Minibinder swaps against NADH-quinone oxidoreductase subunit C

Target, NADH-quinone oxidoreductase subunit C from an Acidobacteriota bacterium: MTPREIEALLKERFGDRIPESRLDGLCSWSLVDPAAILEVARFVHDDEKLKMDHLELLGGVDYKDRIEVVYVVNSLTYHHRYTLKCRLPRDNPRIRTVESVWKVANWHEREAYDMFGIIFEGHSDLRRILCPDDWEGYPLRKDYTFPGKYHDMPV

Starting binder: DDDEEEEELKRMELRLKFLYIKVMLKIQKFMDNEELSIALTKFMKSIMKAMEEVASDKNGSFEDKKEKINALYSLLELIMEFVDEEAKKKNQ

Predicted structure:
Amino acid sequence: MTPREIEALLKERFGDRIPESRLDGLCSWSLVDPAAILEVARFVHDDEKLKMDHLELLGGVDYKDRIEVVYVVNSLTYHHRYTLKCRLPRDNPRIRTVESVWKVANWHEREAYDMFGIIFEGHSDLRRILCPDDWEGYPLRKDYTFPGKYHDMPV
Amino acid sequence: DDDEEEEELKRMELRLKFLYIKVMLKIQKFMDNEELSIALTKFMKSIMKAMEEVASDKNGSFEDKKEKINALYSLLELIMEFVDEEAKKKNQ
């Protein structure tokens, strides 16, 4: 399917939960209402025309006024690609886990939590994966200042 | 001595994770170039997977793990250098 066909199928199924899309760039994406992300993820994974069975990337982005979660998905069968984006408030960013749809999302979500403080509701084991357990703050947030040392180790 | 080797690997792995975070921080500067940012982030995810496989390998020798950690560290330094050069281009 082309990006226009994928976007049309998403709009047909989810209507207002897909409020904005951009199809004229190198990366075709749609915004998804965060409350619908698990339902949308299941649909793009299971639909016979989409079969988005591979999660290439799940990550956070801090835009200072908001945090986004970005999902790059593709089909190993059809070789088409699409991006889903969810916009969250910076203070208390929360979204439903998609680890039941793509197993690899488990550790991608742990990284996004560790780096941005995004809470993935329903995640089976949401804990830091890069920073030590006693680390303060979320290093990829735009207002974060990285310390010079961790105990006696330069950082 | 096995205790000394285990402590050395732990420190090497932690240094590797800190470098990973710093590279990711610099990649975030390229969010306006979605193609490059996505490509670099995908590559970083593959590096993180390799880091976890080294850490969980019960059959790996100290020397094998040390070699793999050093290779991953060198790769992260190369990516850091690339990202720094791209950042200079954006500031000019």

All structures and binding effects here are computed estimates, which only experiments could confirm.

1. The swaps Y20->F and K22->A in binder helix 1, with E34->D in helix 2, were predicted to be deleterious. F20 still touched target L130 but lacked the hydroxyl that had hydrogen-bonded to target E111. A22 lost the packing and backbone hydrogen bond to target V155, and D34 gave up a marginal contact. The missing hydrogen bonds were plausible causes.

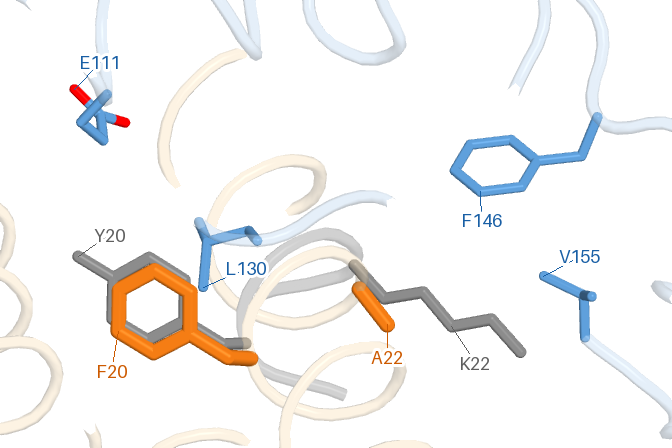
Y20->F and K22->A near target E111, L130, F146 and V155, with old side chains gray, new ones orange and target residues blue. Each close-up shows one of several predicted models, with close polar atoms joined by dashes; the text follows the consensus of the predictions, so the two can differ.

2. L25->Y in helix 1 and E35->M in helix 2 were predicted to be neutral together. Y25 reached target F146 as well as L140, and M35 settled against target L26. This extra hydrophobic contact brought no evident gain, and the starting design remained the baseline.

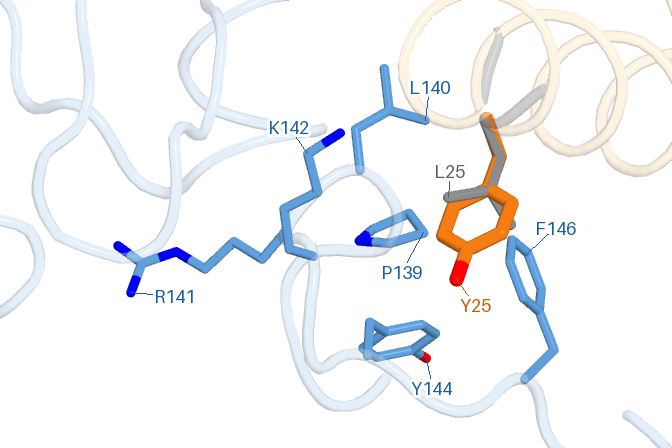
L25->Y near target P139, L140 and F146.

3. K29->Q, in helix 1, was expected to leave affinity unchanged. Neither side chain touched the target consistently, which probably made the charge there unimportant.

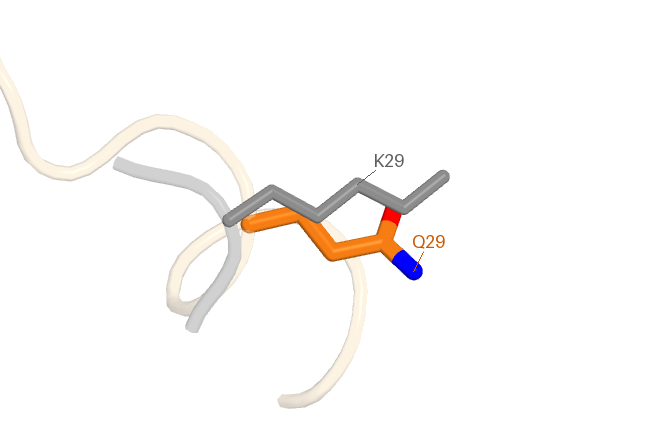
K29->Q, with no target residue close enough to draw.

4. With K42->I in helix 2, the mutant was predicted to bind more tightly. K42 had formed a salt bridge with target E56 but also lay near the positive target R81. Isoleucine removed that like-charge pairing and packed against target L57, which apparently outweighed the lost bridge. Binder E35 also gained a hydrogen bond to the target L26 backbone. This mutant became the baseline.

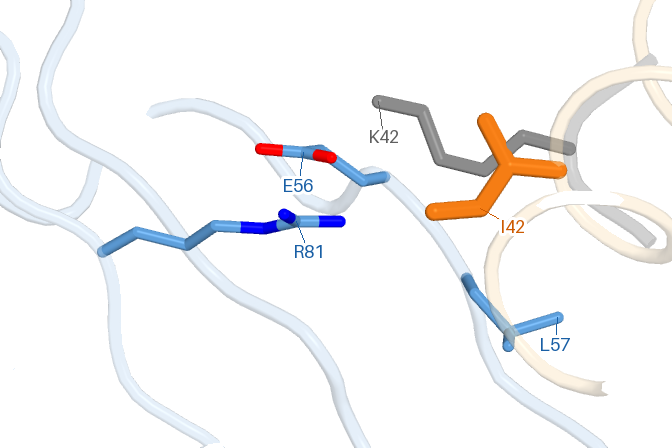
K42->I near target E56, L57 and R81.

5. Combining F18->W in helix 1 with M48->I in helix 2 was predicted to diminish binding. W18 kept target W135, Y150, M153 and V155 but lost P132, while I48 retained methionine's partners, target W107, E111 and L130. A poorer fit of the larger ring or the branched isoleucine was possible, but the contacts did not settle which.

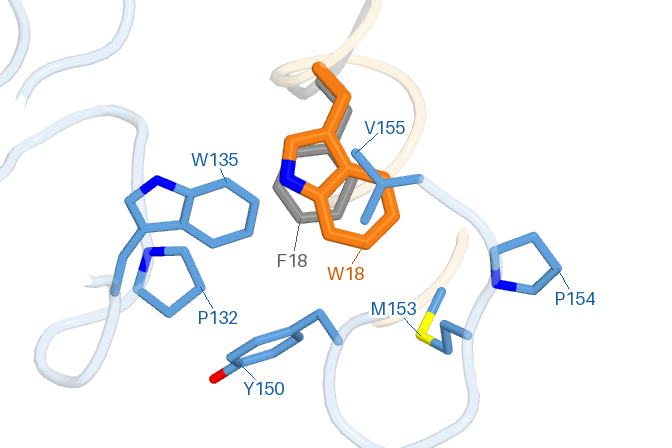
F18->W near target P132, W135, Y150 and M153.

6. I38->L in helix 2 and A87->I in helix 3 made no appreciable difference to predicted binding. Position 38 traded target C27 for V72, one nonpolar contact for another, and position 87 stayed off the interface.

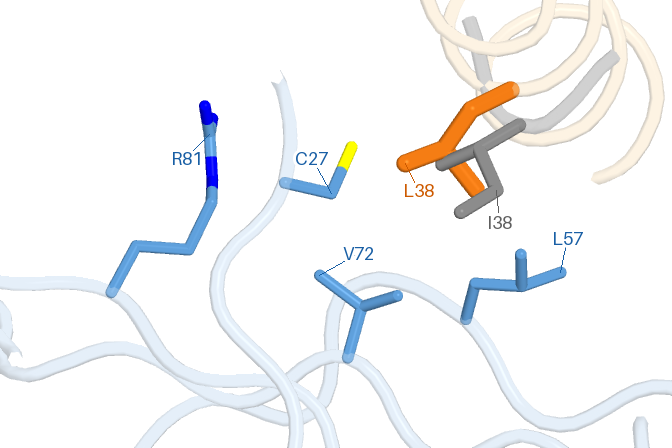
I38->L near target C27, L57 and V72.

7. I38->K was expected to reduce affinity. Lysine still touched target C27, but binder E34 lost its salt bridge to target K85, and binder E35 its hydrogen bond to target L26. Since leucine had been tolerated, the likely problem was a positive charge in a nonpolar spot close to target R81.

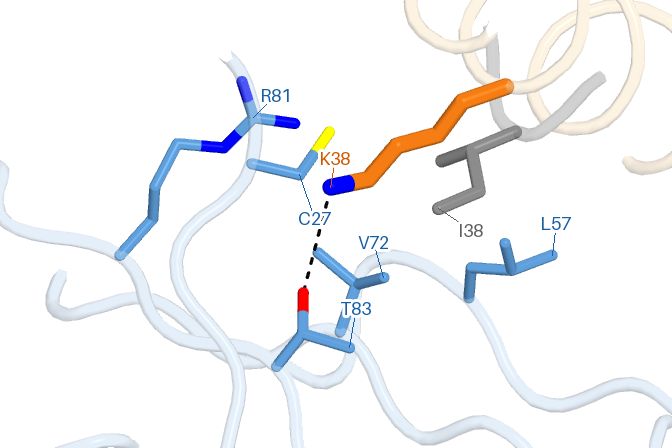
I38->K near target C27, V72 and R81.

8. The mutant carrying K22->P and M48->F was far less likely to bind, by the model. P22 lost hold of target V155, and F48 exchanged target E111 for I129 while keeping W107 and L130. Proline lacks the backbone NH that a helix needs, so it may have distorted helix 1, though the bulky F48 could have contributed.

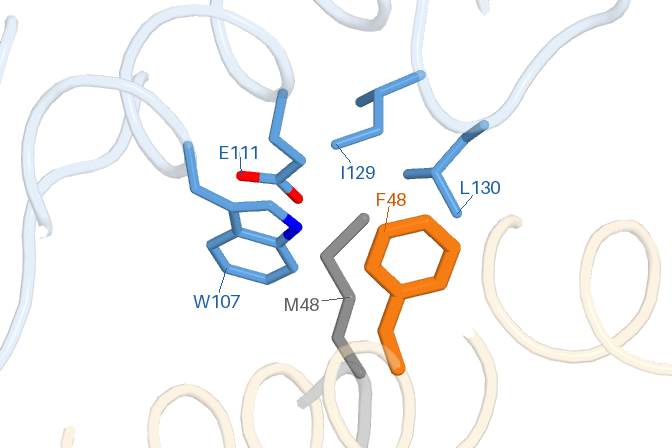
M48->F near target W107, E111, I129 and L130.

9. Pairing M31->Y, in the loop after helix 1, with I38->L was predicted to be neutral. Y31 lost methionine's contact with target V61, and L38 again moved from target C27 to V72. The loop contact therefore seemed dispensable.

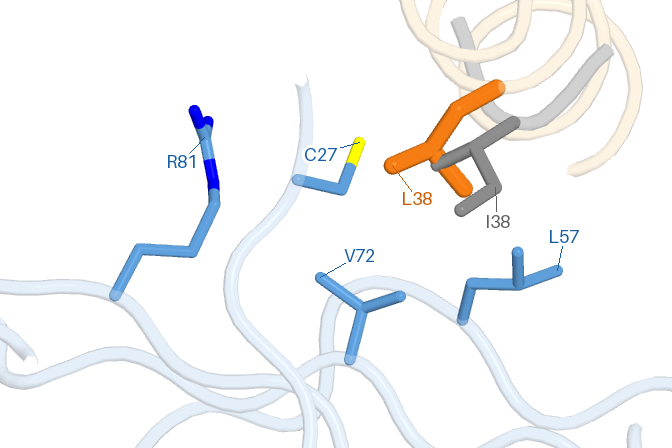
I38->L near target C27, V72 and R81.

10. L25->R in helix 1 and E52->L in helix 2 were predicted to boost binding. R25 kept leucine's packing on target L140 and F146 and added a hydrogen bond to the target P139 backbone, suiting arginine's long stem and polar tip. E52 had no stable partner, whereas L52 packed on the hydrophobic target W107 and I129. Either swap could have supplied the gain, and both entered the baseline.

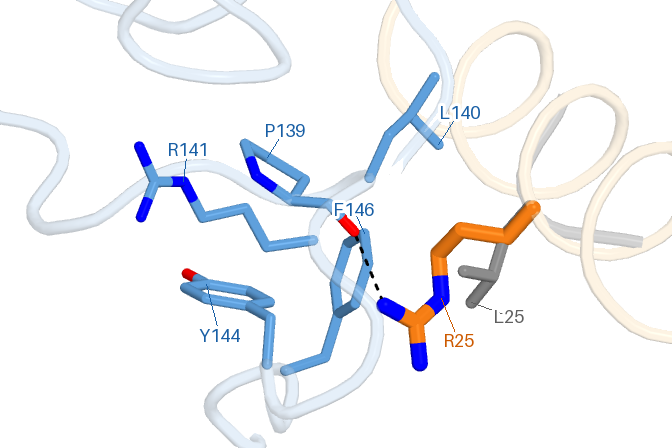
L25->R near target P139, L140 and F146.

11. The triple swap L14->V and R25->H in helix 1, with L52->I in helix 2, was predicted to be strongly deleterious. V14 lost target P132, H25 lost the hydrogen bond to target P139, and I52 left target W107 and only grazed I129. Shorter or differently branched side chains apparently could not reach as far, and valine and isoleucine also favor helices less than leucine does.

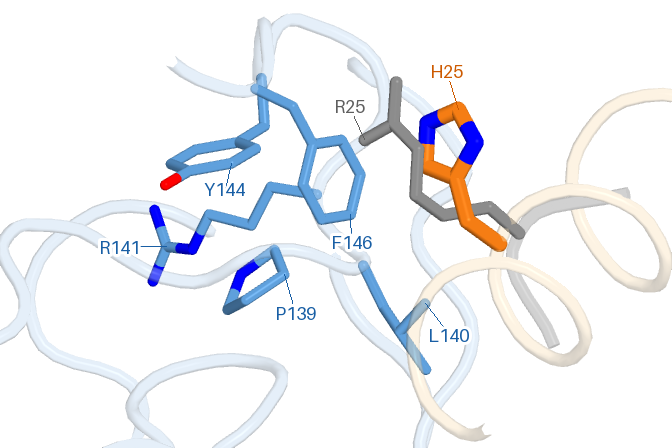
R25->H near target P139, L140 and F146.

12. F18->N with I21->V, both in helix 1, was expected to reduce affinity. F18 had covered target P132, W135, Y150, M153 and V155, but the small, polar N18 touched only V155. V21 kept target M115, P139 and F146 but lost L130. Together they probably left this hydrophobic surface underfilled.

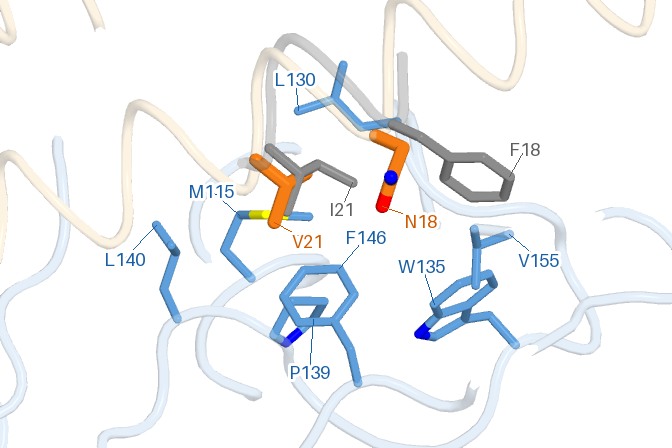
I21->V and F18->N near target M115, L130, W135 and V155.

13. After K17->W in helix 1 and K45->L in helix 2, the binder was predicted to bind much more weakly. W17 added target C131, P132 and W135 to its L130 contact, but binder L14 and F18 lost P132, as if crowded out. L45 could not form lysine's salt bridge with target E111, and the hydrogen bond from binder Y20 to E111 also vanished. The new packing evidently did not compensate.

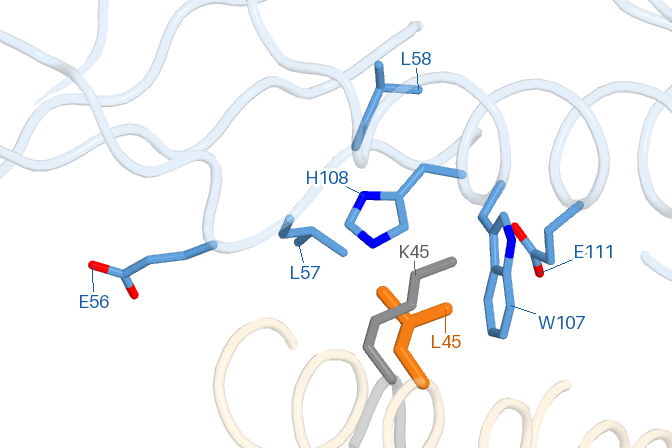
K45->L near target L57, W107, H108 and E111.

14. L14->F alone was predicted to be neutral. The ring kept target Y150 and M153 and traded P132 for V155, while neighboring binder F18 lost Y150 and M153 and gained target C131. Packing seemed to be redistributed rather than increased.

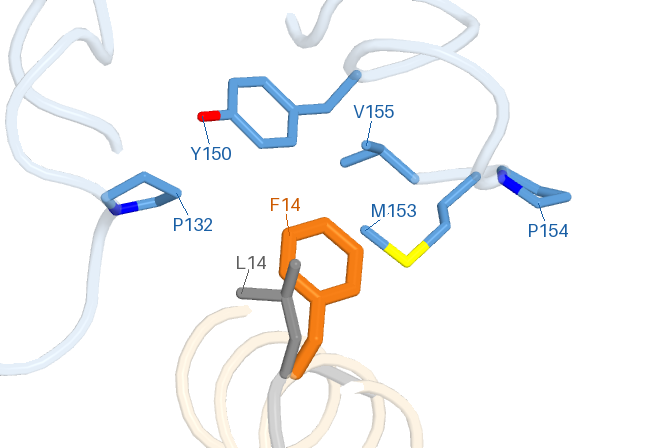
L14->F near target P132, Y150, M153 and V155.

15. I21->V together with K45->L was predicted to diminish binding. V21 again fell short of target L130. L45 kept target L57 and W107 but lost H108 and the E111 salt bridge, and binder Y20 again lost its hydrogen bond to E111. That recurring loss suggested that K45 helped organize the polar contacts around this glutamate, although neither swap was tested alone.

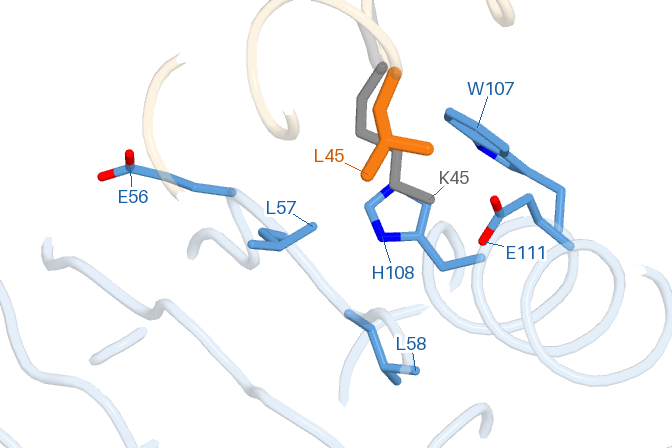
K45->L near target L57, H108 and E111.

16. F18->L was expected to have little effect on affinity. Leucine retained target W135 and V155 but gave up P132, Y150 and M153. The contacts did not explain this tolerance, but an aromatic ring was apparently not required here.

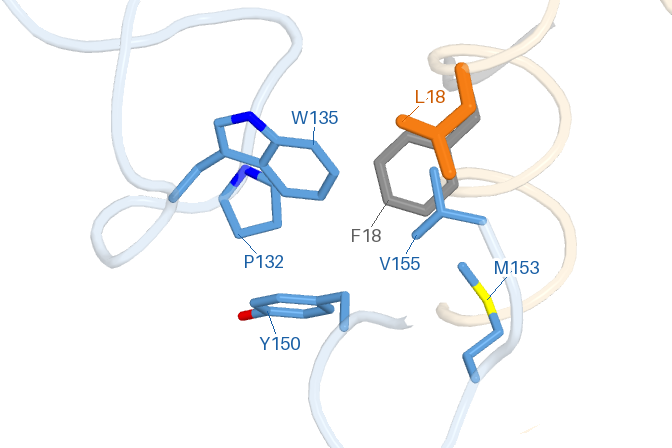
F18->L near target W135, Y150 and V155.

17. L14->F and K22->H in helix 1, with T41->S in helix 2, were predicted to be beneficial. F14 packed as in mutant 14. H22 kept the hydrogen bond to the target V155 backbone and brought its ring against target F146, which binder F18 now also reached. S41 touched target L57 as threonine had, and binder E34 gained a salt bridge with target R22. Because L14->F alone had been neutral, the gain probably needed H22, S41 or the combination. All three swaps joined the baseline.

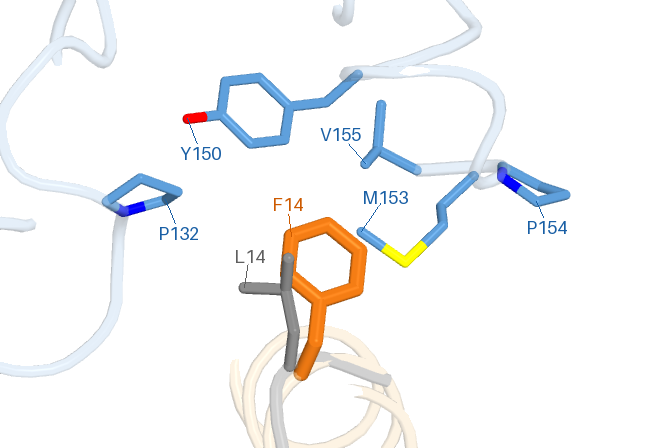
L14->F near target Y150, M153 and V155.

18. M24->I and Q28->V in helix 1, with K45->R in helix 2, gave a mutant less likely to bind, by the model. I24 still packed on target L140, but V28 could not replace glutamine's hydrogen bond to the target G60 backbone. R45 kept the target E111 salt bridge yet lost the hydrogen bond to the target L58 backbone. Binder E34 also lost its bridges to target R22 and K85, so eroded polar contacts were the likely cause.

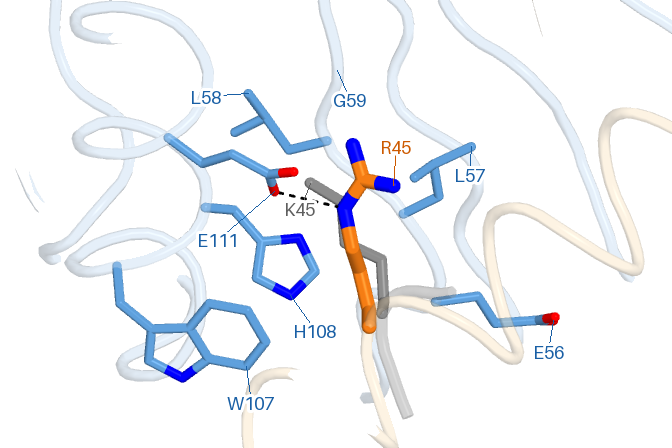
K45->R near target L57, L58, W107 and E111.

Mutant 17 was the best design overall, with a confidently modelled interface and far better predicted binding than the start. It carried L14->F, K22->H, L25->R, T41->S, K42->I and E52->L.

Final binder: DDDEEEEELKRMEFRLKFLYIHVMRKIQKFMDNEELSIALSIFMKSIMKAMLEVASDKNGSFEDKKEKINALYSLLELIMEFVDEEAKKKNQ

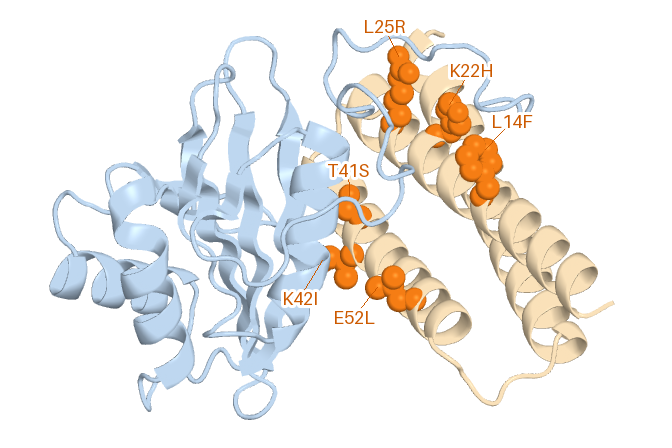
The final complex, with the target pale blue, the binder pale orange and side chains that differ from the start as orange spheres.

For this target, the predictions favored two helices presenting hydrophobic side chains among well-placed polar ones. In binder helix 1, positions 14 and 18 accepted leucine or phenylalanine against the surface around target W135, Y150, M153 and V155, while I21 spanned target M115, L130, P139 and F146. H22 and R25 combined packing on target F146 with hydrogen bonds to the target backbone, and Q28 bonded to that of target G60. In helix 2, the predictions favored isoleucine or leucine at 38, isoleucine at 42 against target L57, and M48 and L52 against target W107 and I129. Target E111 was best served by binder Y20 and K45 together.

Lysine at binder 38 or 42, near target R81, was disfavored. So were combinations that put proline in helix 1, crowded it with tryptophan, shortened side chains at 14 or 21, or removed polar contacts at 20, 22, 25, 28 or 45, though the individual costs were not separated.